# Substitutions in a minibinder against a bacterial ADP-ribosylation/crystallin J1 protein

Target, ADP-ribosylation/crystallin J1: MIAPTRLYRPVGEAELALIEAAGWRAFPPRLAEQPIFYPVLNFEYAEQIARDWNSKHEDAGVGYVVEFDLTGDPTGRWPVQIAGGRTHQELWVPAEELDAFNELIDGKIRLSATYREGRMVGKAE

Starting binder, 89 residues: NWLIKEINKFEKQLKDDIKDAQERKTKLDGLNFLEFVAYRYQFELIQAVLYAKNLDEKEKKKVESFKSILEDILKYVEEEKEKLEKENQ

Backbone model:
């Protein structure tokens, strides 16, 4: 049995609502102006983006970290990209490949943390 | 023009982020934050260019100008971190 890969994604309020509407089983299609879907490999990087980027630059003033597991190893298809330090590891999934990515999701996407205006306001478990 | 408006938005946000970096408790924290946002703006620029596709000359100049600003920021962060490292020796 291949061990699942745990990934994280910083999301805004609109995307979280769409994830919820999909029953927590799939990420929504990308907006045309956002052709890259980027899950990240560690919580701390997702937290940094949600806290320091999404919650500060998006109109809703909120950022979330969601977590999920994939069947198998996604890095053969979508090589790891490193932006800055070694913990800044993400995958760049083209929008047209998002359906294939969603099919690998094992179980449900789960809300892990919530940030408002640069600070954590909620943490799951 | 959508791309030029988008980059103008990034520039306005970057000005606020630079102020945020200056207000951080330590200089190193501010440099780390500034480095982080510079990398995120590089990613956002990549996406914007992919969406806009066939850029005219005005758009190309705008993209190169903003790219240069981000590269200057990253060079500044590197230089300041080196100064801090030398001060601790």
């Amino acid at each position: 049995m291949i061990a699942p890969t745990r990934l994280y994604r910083p999301v805004g309020e609109a995307e979280l609502a769409l994830i919820e509407a999909a029953g927590w089983r799939a990420f929504p299609p990308r907006l045309a102006e956002q052709p890259i879907f980027y899950p990240v490999l560690n919580f701390e990087y997702a937290e940094q983006i949600a806290r320091d980027w999404n919650s500060k630059h998006e109109d809703a003033g909120v950022g979330y970290v969601v977590e999920f597991d994939l069947t198998g190893d996604p890095t053969g298809r979508w090589p790891v990209q490193i932006a800055g330090g070694r913990t800044h590891q993400e995958l760049w999934v083209p929008a047209e490949e998002l359906d294939a990515f969603n099919e690998l999701i094992d179980g449900k996407i789960r809300l892990s943390a919530t940030y408002r205006e640069g600070r954590m306001v909620g943490k799951a478990e | 023009n959508w791309l030029i408006k988008e980059i103008n938005k990034f520039e306005k946000q970057l000005k606020d982020d630079i102020k945020d970096a200056q207000e951080r408790k330590t200089k190193l924290d501010g440099l780390n934050f500034l480095e982080f946002v510079a990398y995120r703006y590089q990613f956002e620029l990549i996406q914007a260019v992919l969406y806009a596709k066939n850029l005219d000359e005005k758009e190309k100049k705008k993209v190169e100008s903003f790219k240069s600003i981000l590269e200057d920021i990253l060079k500044y962060v590197e230089e300041e971190k080196e100064k801090l490292e030398k001060e601790n020796q």

The target site had two parts. A helical face carried Y45, Q48, I49, D52, W53, K56 and H57. Beside it lay loops, including the stretch from A32 to Y38, A83 and G84, and E90 and W92. The binder laid helix 2 across both parts, while helix 1 reached target E33, K56 and H57.

All complexes were modeled, and every binding outcome was a prediction from those models rather than a measurement. Each mutant was compared with the parent sequence, meaning the best design up to that point.

## Helix 2 and the target's loops and helical face

The predicted effect of Q47R on binding was unfavorable. Binder Q47, in helix 2, had packed against target Q34, P35 and I36 and hydrogen-bonded to the I36 backbone. Arginine only grazed target E33 and Q34, and binder W2, V37 and R40 also lost contacts. The longer side chain probably could not fit where the glutamine amide met the backbone.

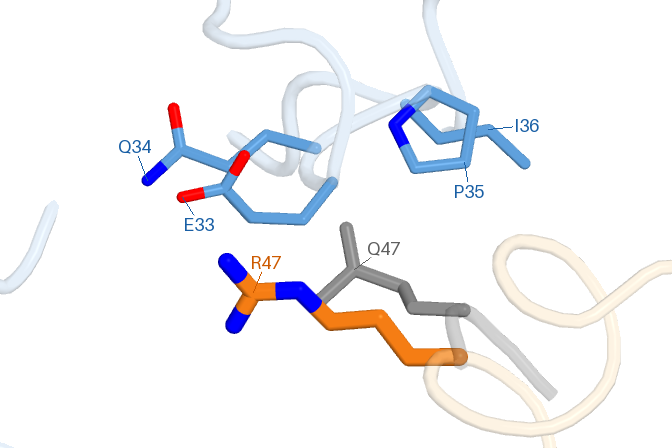
Q47R beside target E33, Q34, P35 and I36, with the old side chain in gray, the new one in orange and target residues in blue. These views use one predicted model apiece and draw its polar contacts as dashes; the discussion ignores those that don't recur across predictions.

With R40S and L50D, both in helix 2, predicted binding suffered badly, and no reliable complex emerged. Binder R40 had lain against target I49 and W53, hydrogen-bonded to Y45 and formed a salt bridge with E90. Binder L50 had covered target P35 and I36. Serine lacked arginine's reach and aspartate brought charge to a nonpolar patch, so either could have been responsible.

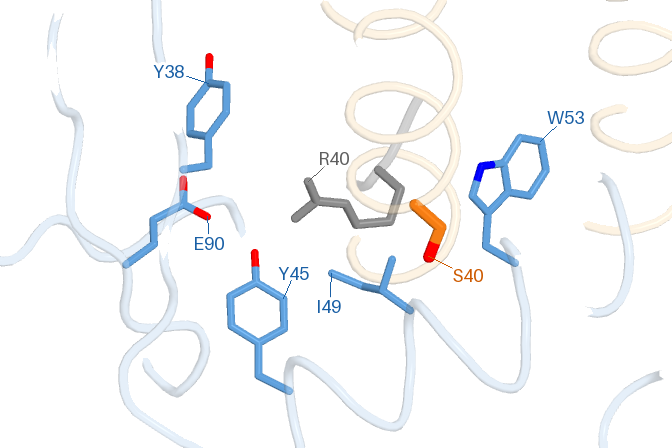
R40S with target Y38, Y45, I49, W53 and E90.

The D17I/R40L mutant lost much of its predicted affinity and could not be placed with confidence. Isoleucine could not make the hydrogen bond from binder D17, in helix 1, to target H57. Leucine likewise had no way to repeat R40's polar contacts with target Y45 and E90. The two effects could not be separated.

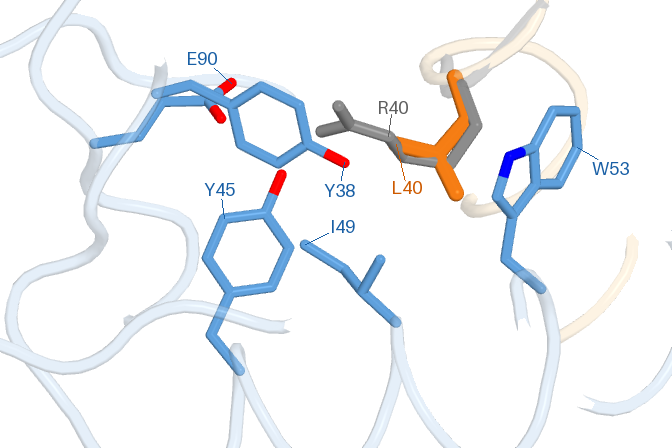
R40L laid onto the parent's pose, near target Y45, I49, W53 and E90.

The binder with L50F was expected to bind less avidly than the parent sequence. Leucine had touched both target P35 and I36, whereas phenylalanine kept only P35. The flat ring apparently matched this loop less well than a branched aliphatic side chain did, despite offering more nonpolar surface.

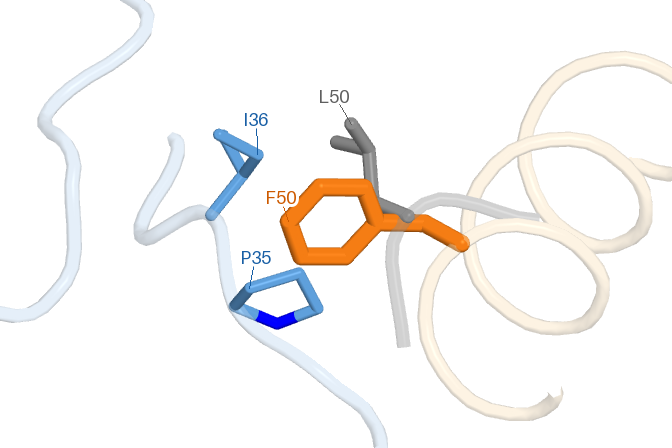
L50F next to target P35 and I36.

## Around target H57 and the A32–E33 loop

D17L disfavored binding in the model. The hydrogen bond to target H57 disappeared, leucine merely brushed target W53, and binder V37 lost its packing on that tryptophan. This single substitution suggested that a polar partner for H57 was worth keeping. It also meant that the earlier D17I/R40L result could not simply be assigned to position 40.

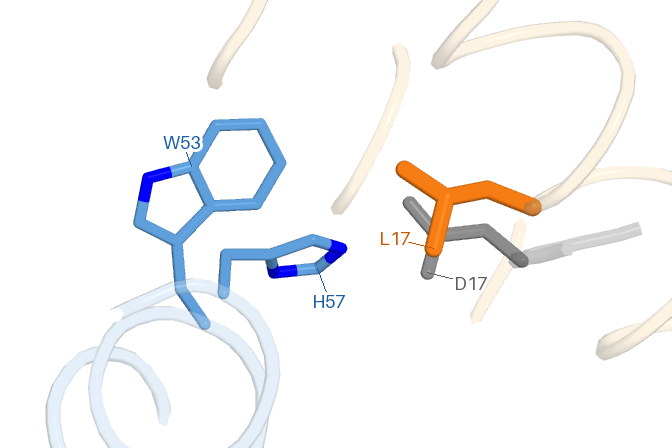
D17L near target W53 and H57.

The computed effect of Y51F on binding was essentially nil. Both rings, at this helix 2 position, rested on target A32 and E33, so the tyrosine hydroxyl seemed to add little. The parent sequence kept Y51.

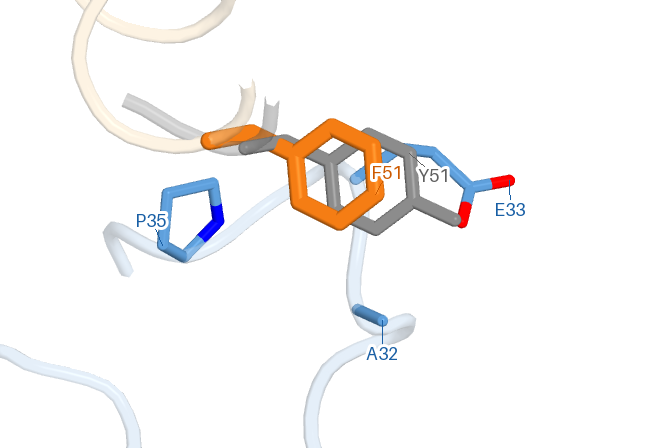
Y51F with target A32, E33 and P35.

## Around target I49, W53 and the neighboring loops

For F36Y with R40E, predicted binding fell sharply, leaving no trustworthy pose. Binder F36, in helix 2, had packed against target Q48, I49, D52 and W53, and tyrosine added a hydroxyl to that close-set patch. Glutamate at binder position 40 reversed the charge facing target E90. Crowding and repulsion were both plausible causes.

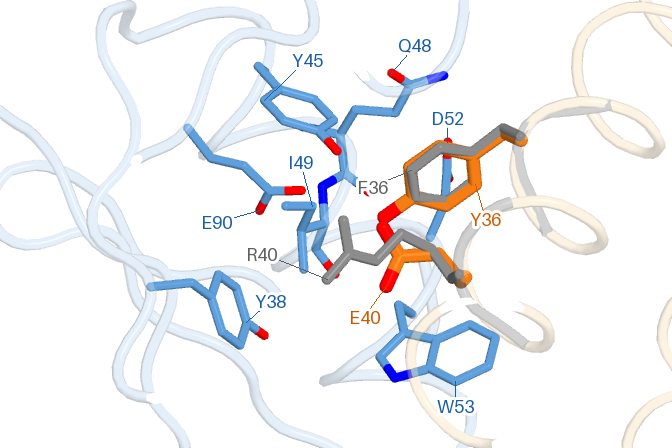
F36Y and R40E laid onto the parent's pose, with target Q48, I49, D52, W53 and E90.

The R40H/I46L mutant roughly kept its predicted affinity. Histidine gave up arginine's contacts with target Y45, I49 and E90 but packed on Y38 and W53. Further along helix 2, leucine settled against target W92, which binder I46 had only skimmed. Binder V37 lost target W53, and binder L50 lost target I36.

The new packing may have offset the losses. The salt bridge to E90 was therefore not indispensable, at least in this pairing. Neither substitution was carried forward.

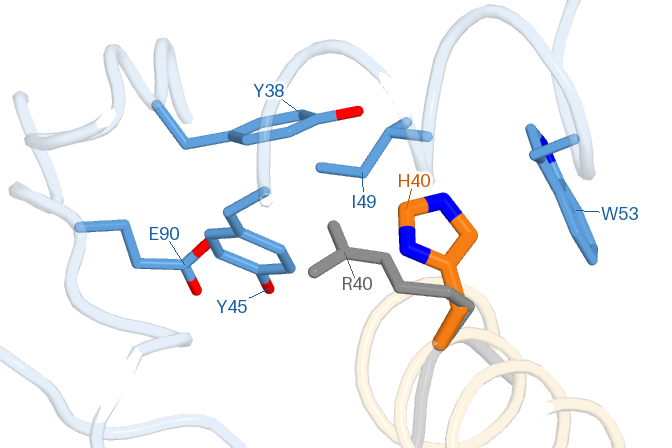
R40H among target Y38, Y45, I49, W53 and E90.

The binder with Y39H was predicted to bind about as avidly as the parent sequence. In helix 2, tyrosine had rested on target A83 and G84, while the smaller histidine reached only G84. The A83 contact appeared to matter little, and the parent was unchanged.

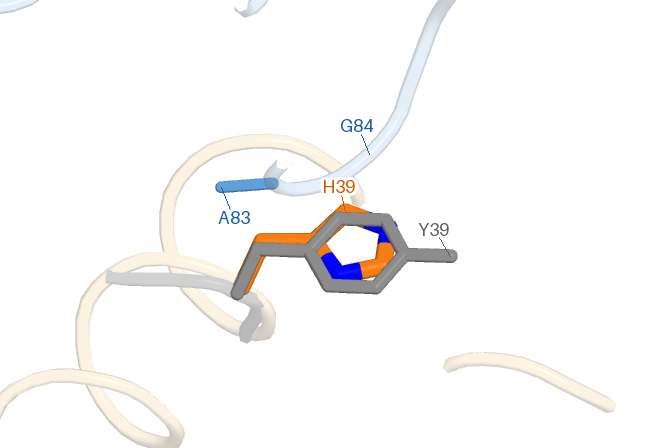
Y39H beside target A83 and G84.

F36L favored binding in the model. Leucine kept the packing on target Q48, I49 and D52 and let go of W53, while neighboring binder F33 gained a contact with target K56. A smaller, more flexible hydrophobic side chain may have let helix 2 seat more comfortably on the helical face. This mutant became the parent sequence.

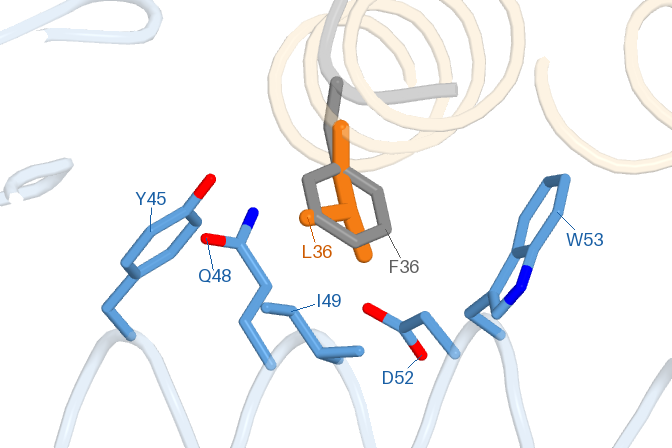
F36L with target Y45, Q48, I49, D52 and W53.

## The target's Q34–I36 loop

The predicted effect of Q47E on binding was strongly unfavorable. Glutamate kept only the contact with target P35, losing Q34, I36 and the backbone hydrogen bond. Binder I46, which packed on target W92 in this parent, also came away.

Glutamate is close to glutamine in shape, but it is charged and has no amide NH₂ to donate a hydrogen bond. Taken with Q47R, this suggested that the loop needed both the length and the neutral amide of glutamine.

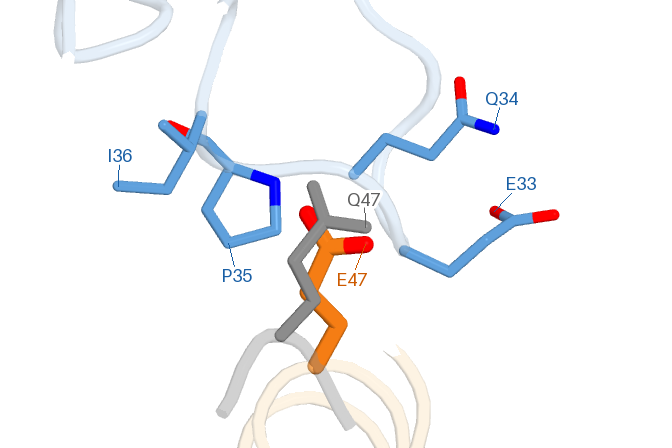
Q47E beside target E33, Q34, P35 and I36.

## Around target Q48, D52 and K56

With F33R and L36I, predicted binding suffered severely, and the model found no dependable arrangement. Binder F33, early in helix 2, had packed on target D52 and K56, so arginine brought a positive charge near the lysine as well as the aspartate. Isoleucine branches closer to the backbone than leucine and may have fitted target Q48, I49 and D52 poorly. Neither substitution was tested alone.

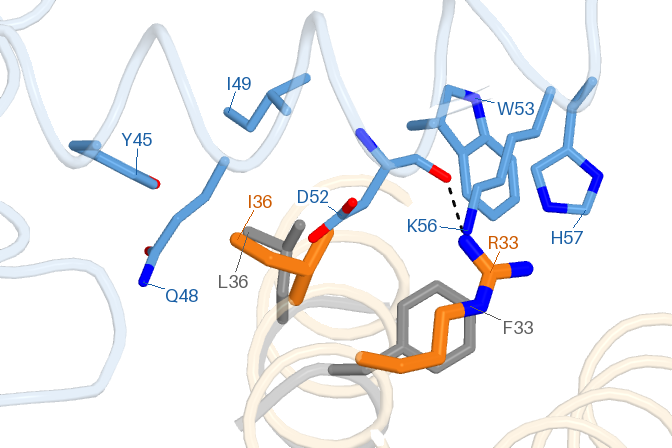
L36I and F33R with target Q48, I49, D52, W53 and K56.

The R24W/L36Y mutant showed a large loss of predicted affinity, and its placement was uncertain. In this parent, binder loop residue R24 formed a salt bridge with target D52, though it also sat near the like charge of K56. Tryptophan removed that charge and added bulk, while tyrosine put a large ring back at binder position 36. Either could have disturbed the fit around D52.

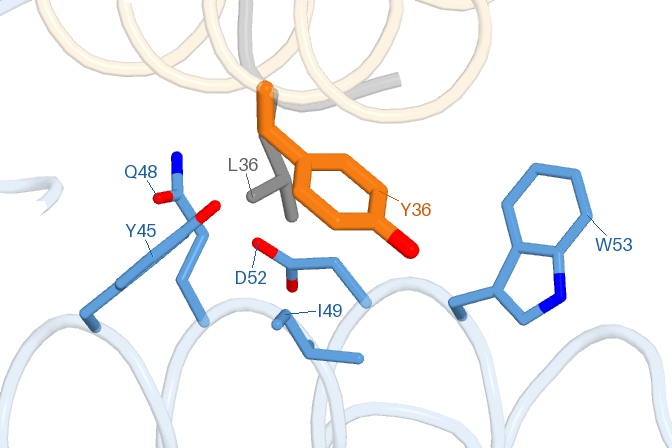
L36Y with target Y45, Q48, I49, D52 and W53.

The binder with F33R and Y41M was expected to bind far less avidly than the parent sequence, and it gave no convincing complex. Methionine replaced the helix 2 ring that had lain against target W53. A second poor result involving F33R cast suspicion on the arginine, although the lost aromatic packing could also have explained it.

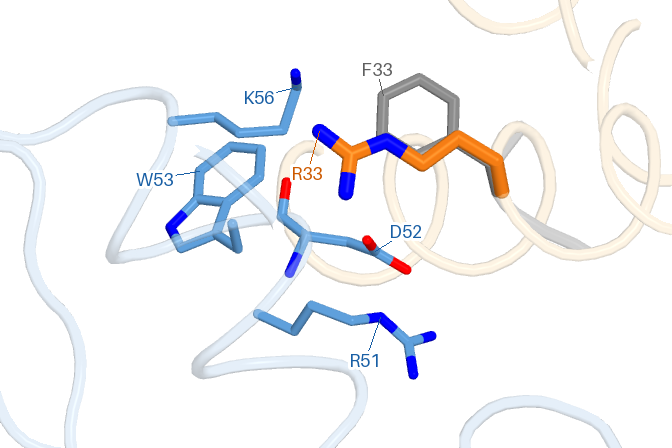
F33R laid onto the parent's pose, near target R51, D52, W53 and K56.

N32G had a neutral influence on predicted binding. Asparagine and glycine, near the start of helix 2, both made only marginal contact with target Q48, so removing the side chain apparently cost little. N32 stayed in the parent sequence.

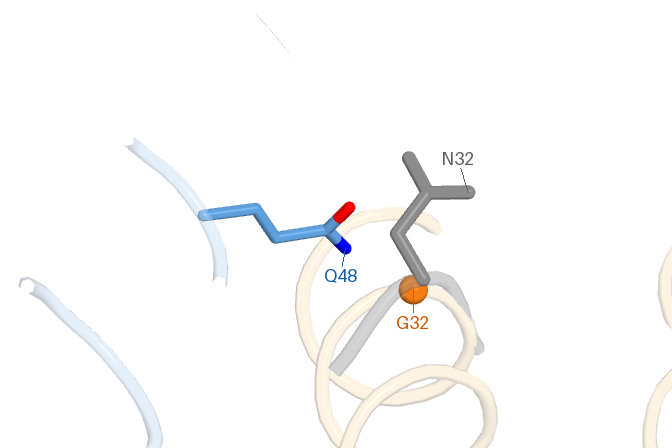
N32G next to target Q48.

The computed effect of D17H with F33H was very unfavorable, and no well-defined pose was obtained. Binder position 17 lost the carboxylate that had hydrogen-bonded to target H57. Binder position 33 received a smaller, more polar ring in place of the one packed on target D52 and K56. Both changes could have contributed.

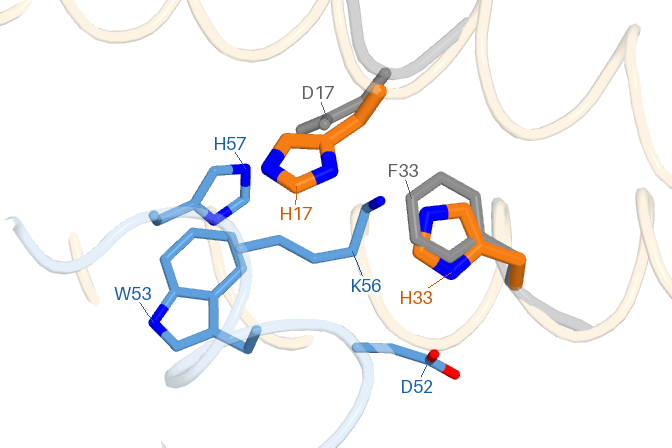
F33H and D17H laid onto the parent's pose, with target D52, W53, K56 and H57.

## Around target D52, Y38 and E90

With F33L and F43N, predicted binding improved. Leucine at binder position 33 kept the packing on target D52 but not K56, and binder D20 lost its salt bridge to that lysine. Binder F43, in helix 2, had packed on target I36, Y38 and W92. Asparagine kept only Y38 of these but added a hydrogen bond to target E90, and binder Q47 gained packing on Y38.

The smaller amide may have satisfied E90 while making room for Q47, but neither substitution could be credited alone. Both were carried forward.

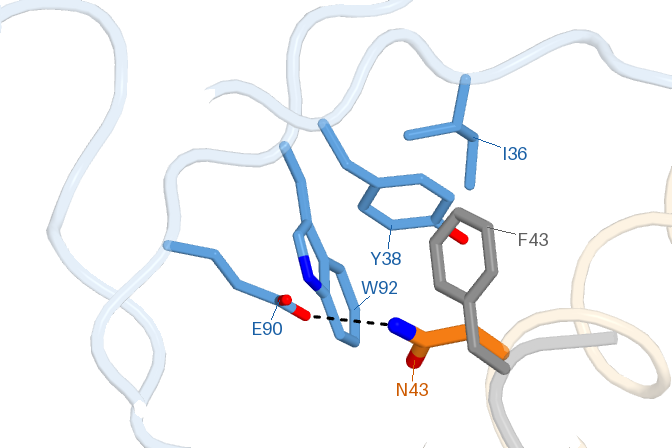
F43N among target I36, Y38, E90 and W92.

## The resulting complex

The best design overall carried F33L, F36L and F43N. It was predicted to bind better than the starting binder, with a confidently modeled interface.

Its sequence: NWLIKEINKFEKQLKDDIKDAQERKTKLDGLNLLELVAYRYQNELIQAVLYAKNLDEKEKKKVESFKSILEDILKYVEEEKEKLEKENQ

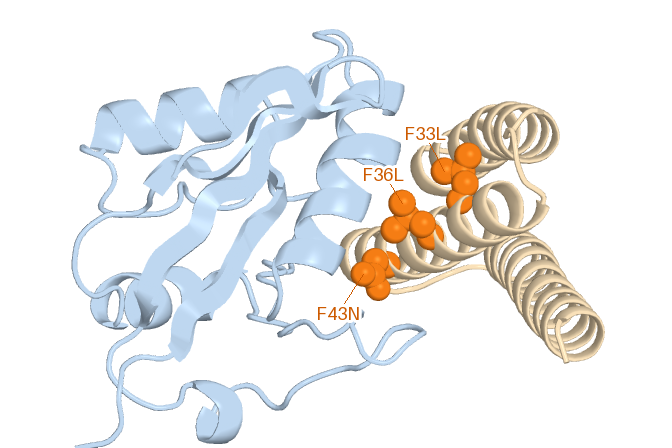
The whole final complex, with the target in pale blue, the binder in pale orange and side chains that differ from the start as orange spheres.

## What the predictions favored at this site

At the target loops, the predictions favored glutamine at binder position 47, hydrogen-bonded to the I36 backbone, and leucine at 50, covering P35 and I36. Arginine or glutamate at 47 and phenylalanine at 50 were substitutions to avoid.

On the helical face, they favored leucine at binder position 36 against target Q48, I49 and D52, and aspartate at 17 rather than leucine as a partner for target H57. Leucine at 33 and asparagine at 43 were favored as a pair, packing on target D52 and hydrogen-bonding to target E90, respectively. Binder R40 linked target I49 and W53 to E90, although histidine served about as well when accompanied by I46L. The best design also kept binder R24 paired with target D52, and binder V37 and Y41 against target W53.

Serine, leucine or glutamate at 40, arginine or histidine at 33, and tyrosine or isoleucine at 36 appeared only in double mutants with much weaker predicted binding, so they warranted caution without being individually ruled out. Binder positions 32, 39 and 51 tolerated the substitutions tried. Overall, the predictions favored moderately sized hydrophobic side chains and well-placed hydrogen-bonding groups over added bulk.